User: The target is a T9SS type A sorting domain-containing protein from Flavobacterium. How does this 94-residue minibinder sit on it?

Target: MSFDVQVAIALSPNPSNGELIKINSNLELDVIELYAVNGQLVQKIEQPTRVGEVYELKNLEKGFYLAKITTGAQSVIKKIIVQ

Starting binder: QESDFLVDASEAIKKAKKLWKKYGKKLGISLEFFEGIFMLLAFYEVLEGEIDKPEFKKLYSKKEIKEYKKNAKKRIKELKKIIKEFIKLYKKLQ

Backbone model:
């Protein structure tokens, strides 16, 4: 039975005003890639820094995004609403 | 809660590995390339499923929504075609 990383990663606030979005996880995240609705990569954070179990996304403009979050050999896609 | 919806890419990765072992490995194509195709397919399928939801519609005009929906469908077709072409190439080379 494979480990389910989607349960271990939570984003808040979502929707957000875009100033700060917290990614809560006890997993060590390797890469966070943020894609805009047109498929364009707008941020890529390798080996993101965490404080406790919190990683941060900052200064996002209004829009719909998909975050591809990679930990080890696994990746999940999370939606982000900035309004 | 619904805006924090997780898309679990594990099934896409499992399918990519299965098809890579069956077709891609013998064609000399990297596992990373196969996984990339399936992750992009999952990406646009998630996007297509979100476009009709109220939270998406609040962000964009009806014209933009129509364009994004058309583009997502186009990308999905292109990615599926790439997978079909690899299967066809494998059968030709047997």
């Amino acid at each position: 039975m494979s480990f389910d990383v989607q349960v271990a990663i939570a984003l808040s606030p979502n929707p957000s005003n875009g100033e700060l979005i917290k990614i809560n996880s006890n997993l060590e995240l390797d890469v966070i890639e943020l894609y805009a609705v047109n498929g364009q990569l707008v941020q890529k954070i390798e080996q993101p820094t965490r404080v406790g179990e919190v990683y941060e996304l900052k200064n996002l403009e209004k829009g719909f995004y998909l975050a591809k979050i990679t930990t080890g050999a696994q990746s999940v896609i999370k939606k982000i609403i900035v309004q | 809660q619904e805006s924090d919806f997780l898309v679990d890419a594990s099934e896409a990765i499992k399918k990519a590995k299965k098809l890579w072992k069956k077709y891609g490995k013998k064609l000399g194509i990297s596992l990373e390339f196969f996984e990339g195709i399936f992750m992009l397919l999952a990406f646009y399928e998630v996007l297509e499923g979100e476009i009709d939801k109220p939270e998406f519609k609040k962000l964009y005009s009806k014209k933009e929504i129509k364009e994004y929906k058309k583009n997502a469908k186009k990308r999905i077709k292109e990615l599926k075609k790439i997978i079909k072409e690899f299967i066809k190439l494998y059968k030709k080379l047997q």

Advisor: Binder helix 2 lays M39, F43, V46 and L47 across the target's strands, around Y35, F64, L66 and I77. Binder F56, L59 and Y60 gather around target F64, while D4, E50 and E55 pair with target lysines. All structures and binding changes here are computed, not measured.

User: What do you expect from K14V/A16G/K18R? Of these helix 1 residues, only K14 reaches the target, grazing S2.

Advisor: Stronger predicted binding, making this the best design so far. None of the new residues holds a target contact, so the reason is unclear.

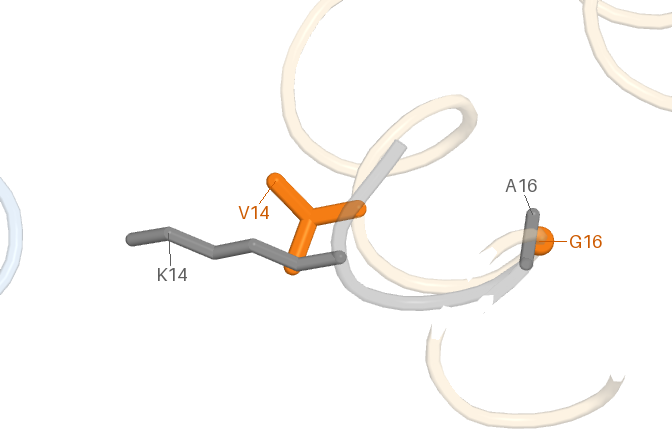
K14V and A16G, with no target residue close enough to draw; in close-ups, old side chains are gray, new ones orange and target residues blue. Dashes in these pictures mark polar contacts in a single prediction; the text follows the consensus of the predictions, so the two can differ.

User: Does Y44F/Y68R help or harm? Y44 brushes target N38 and G39, and Y68, in helix 4, rests on target V37.

Advisor: Neither, in the prediction, so it is dropped. F44 has no steady contact, while R68 touches target V37 and N38. Gains and losses elsewhere may cancel.

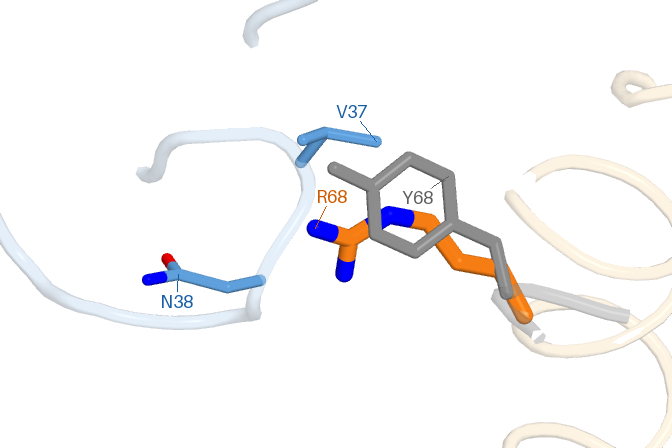
Y68R beside target V37 and N38.

User: Is S10V/M39Y/F43Y a gain or a loss? S10 hydrogen-bonds to target Q6, M39 touches target Y35, K68 and I77, and F43 covers target Y35, A36, V37, G39 and L66.

Advisor: A large predicted loss. V10 only packs on target Q6, and Y39 loses target Y35. Y43 gains backbone hydrogen bonds, but these may not repay burying its hydroxyl.

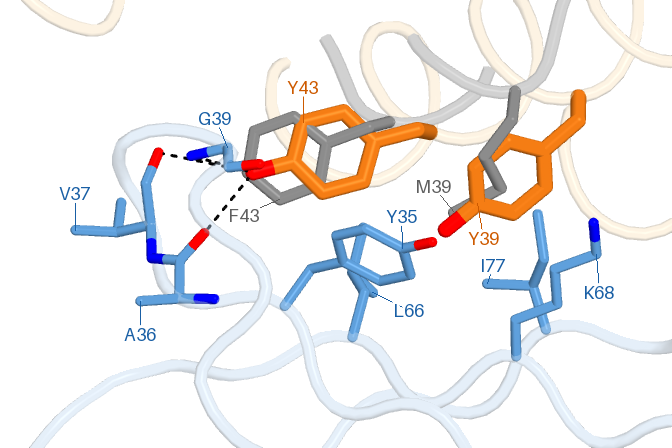
F43Y and M39Y among target Y35, A36, V37, G39, L66, K68 and I77.

User: Is E2N/V46I bad news? E2 has no steady contact, and V46 sits against target L66.

Advisor: Neither good nor bad, as modelled, and it is not kept. I46 also reaches target I77, so the extra methylene seems tolerated without clear benefit.

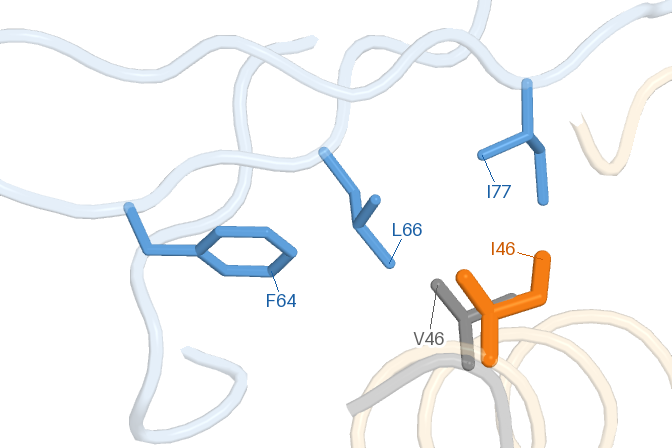
V46I near target F64, L66 and I77.

User: What do you anticipate for E2N/L6E/M39E? E2 is free, L6 meets target Q6 and K78, and M39 lies on target Y35, K68 and I77.

Advisor: A predicted decline. N2 reaches target K79, and E6 and E39 form salt bridges with target K78 and K68. But E39 gives up target Y35 and I77, and that nonpolar packing may be worth more.

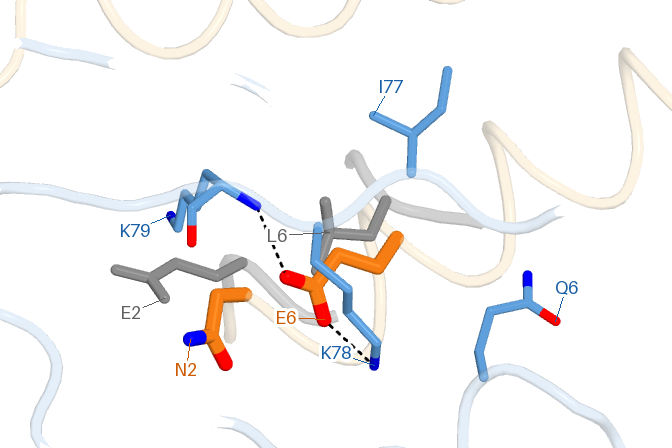
L6E and E2N near target Q6, I77, K78 and K79.

User: What should F5A/S10A do? F5 has no steady contact, and S10 bonds to target Q6.

Advisor: It is predicted to strengthen binding and becomes the best design so far. A5 stays off the target, while A10 trades the hydrogen bond for packing on target V76. Alanine's preference for helices may also help.

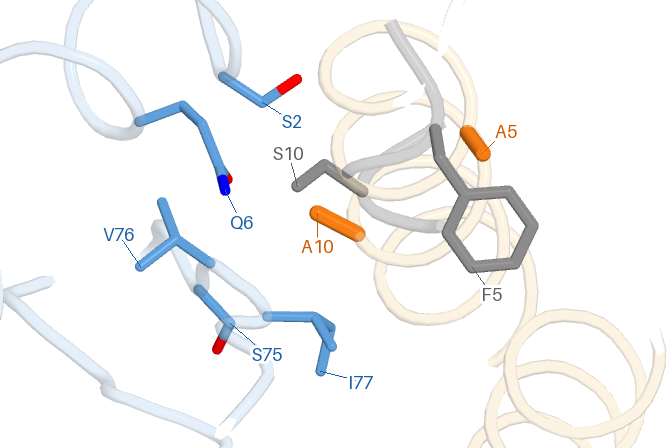
S10A and F5A near target S2, Q6, S75, V76 and I77.

User: Does A9F/E35L/Y44W help or harm? A9 touches target I77, E35 is free, and Y44 hydrogen-bonds to the backbone of target N38.

Advisor: It harms predicted binding greatly. F9 meets target S75 and I77, W44 lies on target N38 and G39, and L35 stays free. Binder I13 loses target K68 and I77, so perhaps the ring at 9 props helix 1 away.

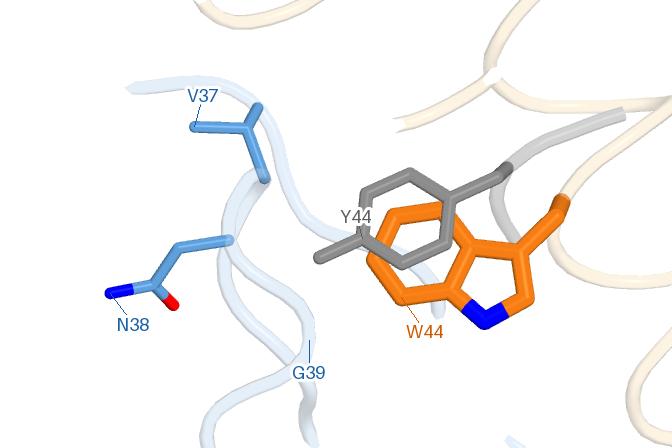
Y44W beside target V37, N38 and G39.

User: Is L6E/I13L/Y44W a gain or a loss? L6 touches target I77, I13 touches target K68 and I77, and Y44 bonds to target N38.

Advisor: A predicted gain, giving the best design so far. E6 lies along target I77, K78 and K79, hydrogen-bonding to the K79 backbone, and its charge plausibly suits those lysines. L13 keeps the old contacts, and W44 covers target N38 and G39. L6E and Y44W each appeared in a losing mutant, so their companions matter.

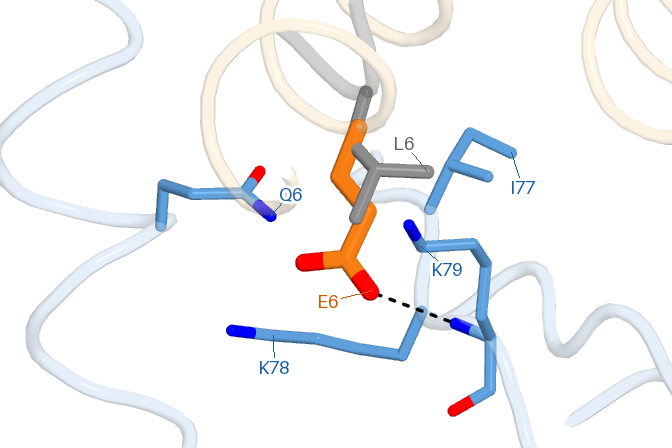
L6E near target Q6, I77, K78 and K79.

User: Is A9F/Y68I bad news? A9 rests on target I77, and Y68 on target V37.

Advisor: Yes, predicted binding falls sharply. F9 touches target V76 and I77, and I68 keeps target V37. Binder E6 and L13 both lose target I77, again suggesting crowding.

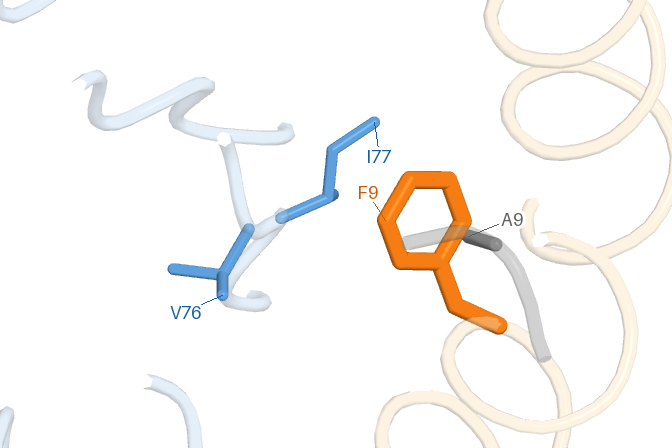
A9F beside target V76 and I77.

User: What do you anticipate for L47M/Y68I? L47 touches target V37 and F64, and Y68 touches target V37.

Advisor: A steep predicted decline. Both replacements keep those partners, but binder L59 loses target I81 and Y60 loses target G63. A changed fit around target V37 may disturb that neighboring stretch.

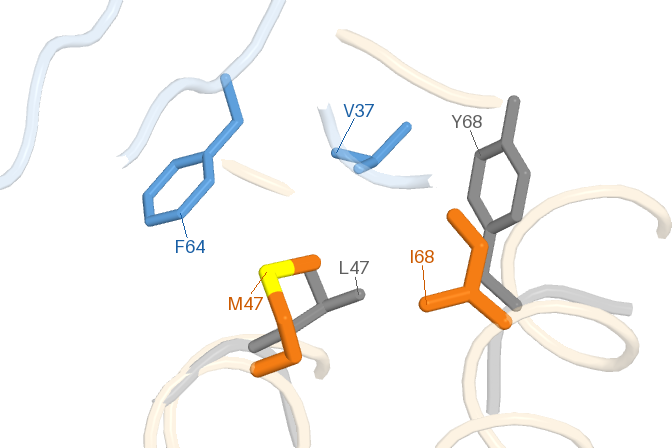
L47M and Y68I beside target V37 and F64.

User: What do you expect from A9F/L47M/Y68I together, replacing residues that touch target I77, F64 and V37?

Advisor: Much weaker predicted binding. F9 and I68 keep their partners and M47 adds target L66, but binder E6 loses its backbone hydrogen bond. Extra contact apparently does not ensure a better fit.

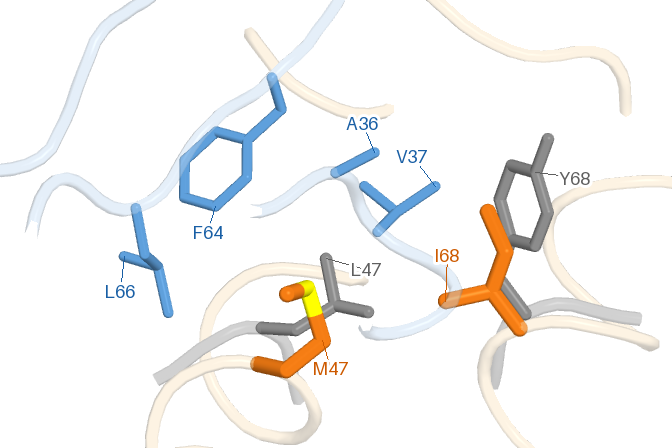
L47M and Y68I near target A36, V37, F64 and L66.

User: Does E11R/K17H/F43Q help or harm? E11 and K17 skim target S2 and A73, while F43 spans target Y35, A36, V37, G39 and L66.

Advisor: It does severe harm in the model. R11 grazes target F3, H17 is free, and Q43 touches only target Y35 and I77. A polar amide probably cannot replace the ring on this largely nonpolar patch.

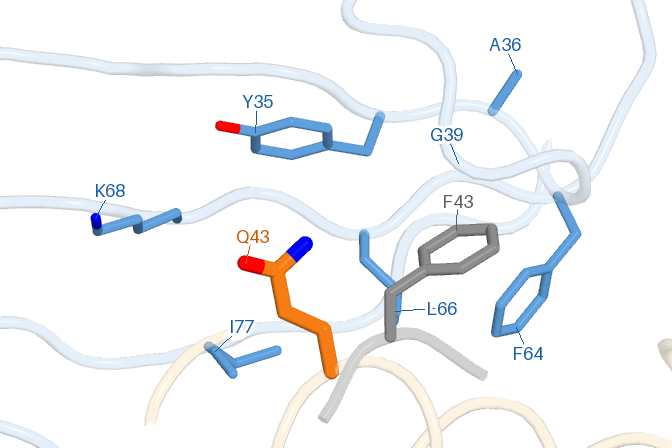
F43Q among target Y35, A36, G39, F64, L66, K68 and I77.

User: Is A9W/W44K/L47Y a gain or a loss? A9 touches target I77, W44 target N38 and G39, and L47 target V37 and F64.

Advisor: A large predicted loss. No reliable pose emerges, so new contacts cannot be read. Oversized side chains at 9 and 47 are one possible cause.

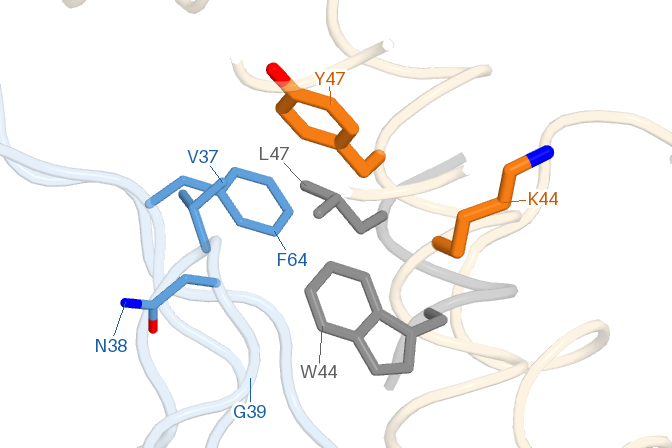
L47Y and W44K with target V37, N38, G39 and F64.

User: Is M39S/F43L/E55A bad news? M39 and F43 cover the patch around target Y35, and E55, in helix 3, hydrogen-bonds to target Q83.

Advisor: Yes, modelled binding weakens. S39 bonds to target K68 but loses Y35 and I77. L43 gains target I77 but leaves the A36, V37 and G39 loop, and A55 touches target I81. The smaller side chains probably cover the patch less well.

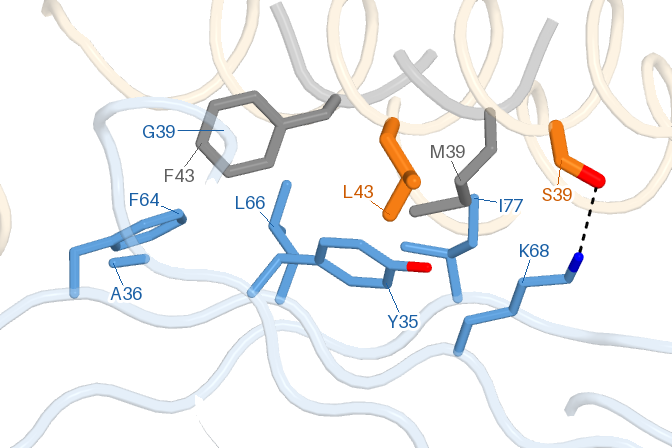
F43L and M39S among target Y35, A36, G39, F64, L66, K68 and I77.

User: What do you anticipate for A9V/K58Q/Y60E? A9 touches target I77, and K58 skims target K62. Y60, in a loop, lies on target V37 and G63 and bonds to the F64 backbone.

Advisor: A large predicted decline, with no trustworthy pose. Replacing the ring at 60 with a charge could remove an anchor, though valine might also crowd position 9.

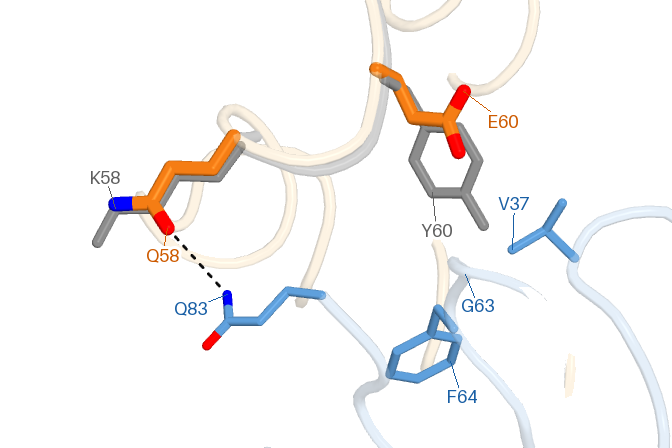
Y60E and K58Q with target V37, G63, F64 and Q83.

User: What should E2Q/V7Y/L13Q do? E2 grazes target K79, V7 grazes target S2 and Q6, and L13 sits on target K68 and I77.

Advisor: It is expected to weaken binding greatly. Q2 and Y7 remain peripheral. Q13 hydrogen-bonds to the backbone of target A73 and S75, and binder E6 loses target I77 and K79. Giving up leucine's packing may unseat helix 1.

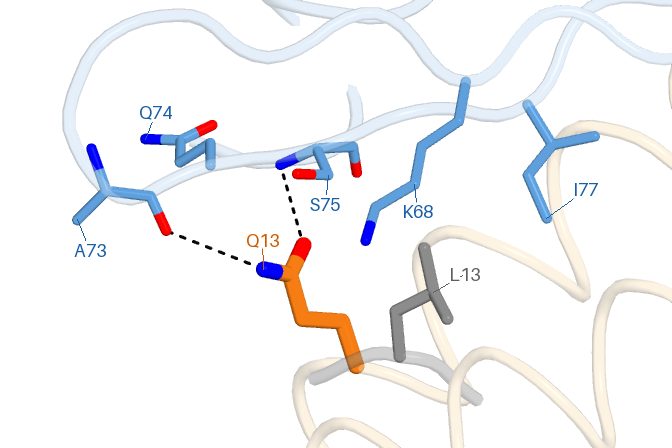
L13Q near target K68, A73, Q74, S75 and I77.

User: Does Y68I/I87K help or harm? Y68 touches target V37, and I87, also in helix 4, has no steady target contact.

Advisor: It harms predicted binding badly. I68 still meets target V37 and K87 stays free, but binder E6, L59 and Y60 each lose a contact. Every mutant with Y68I fares far worse, unlike the one with Y68R, so this short, branched side chain may fit poorly. It is never tested alone.

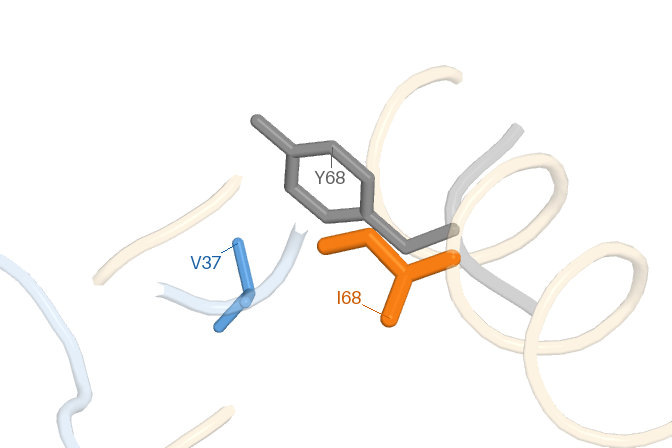
Y68I beside target V37.

User: Which design is best overall?

Advisor: The one combining K14V/A16G/K18R, F5A/S10A and L6E/I13L/Y44W. It is predicted to bind far better than the start, with a confidently modelled interface.

Final binder: QESDAEVDAAEALVKGKRLWKKYGKKLGISLEFFEGIFMLLAFWEVLEGEIDKPEFKKLYSKKEIKEYKKNAKKRIKELKKIIKEFIKLYKKLQ

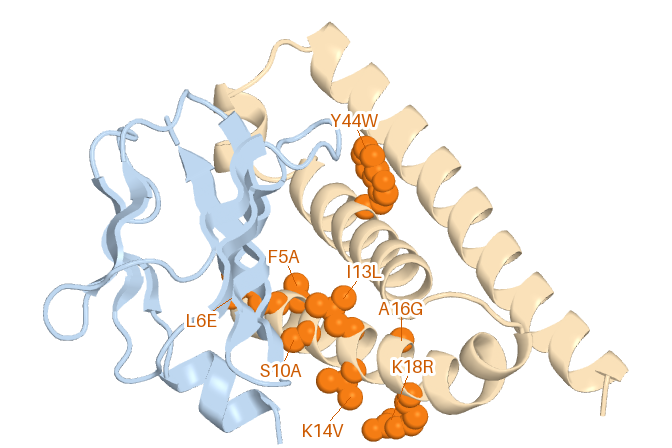
The final complex, with the target pale blue, the binder pale orange and side chains that differ from the start as orange spheres.

User: What does this target want from a binder?

Advisor: The predictions favor broad nonpolar coverage, though substitutions came in groups, so individual preferences are inferences. Binder M39 and F43 cover the patch around target Y35, and a medium aliphatic residue at 46 meets target L66. Binder L47, F56, L59, Y60 and Y68 supply leucines and aromatic rings around target V37 and F64, with W44 on the neighboring loop.

Helix 1 does best with small alanines at 9 and 10 and leucine at 13, along the strand carrying target I77. Acidic residues suit the edge, where binder E6 and E50 meet target K79.

The predictions argue against enlarging binder position 9, putting isoleucine at 68, or placing polar groups at 13, 39 and 43, even when they offer a new hydrogen bond or salt bridge.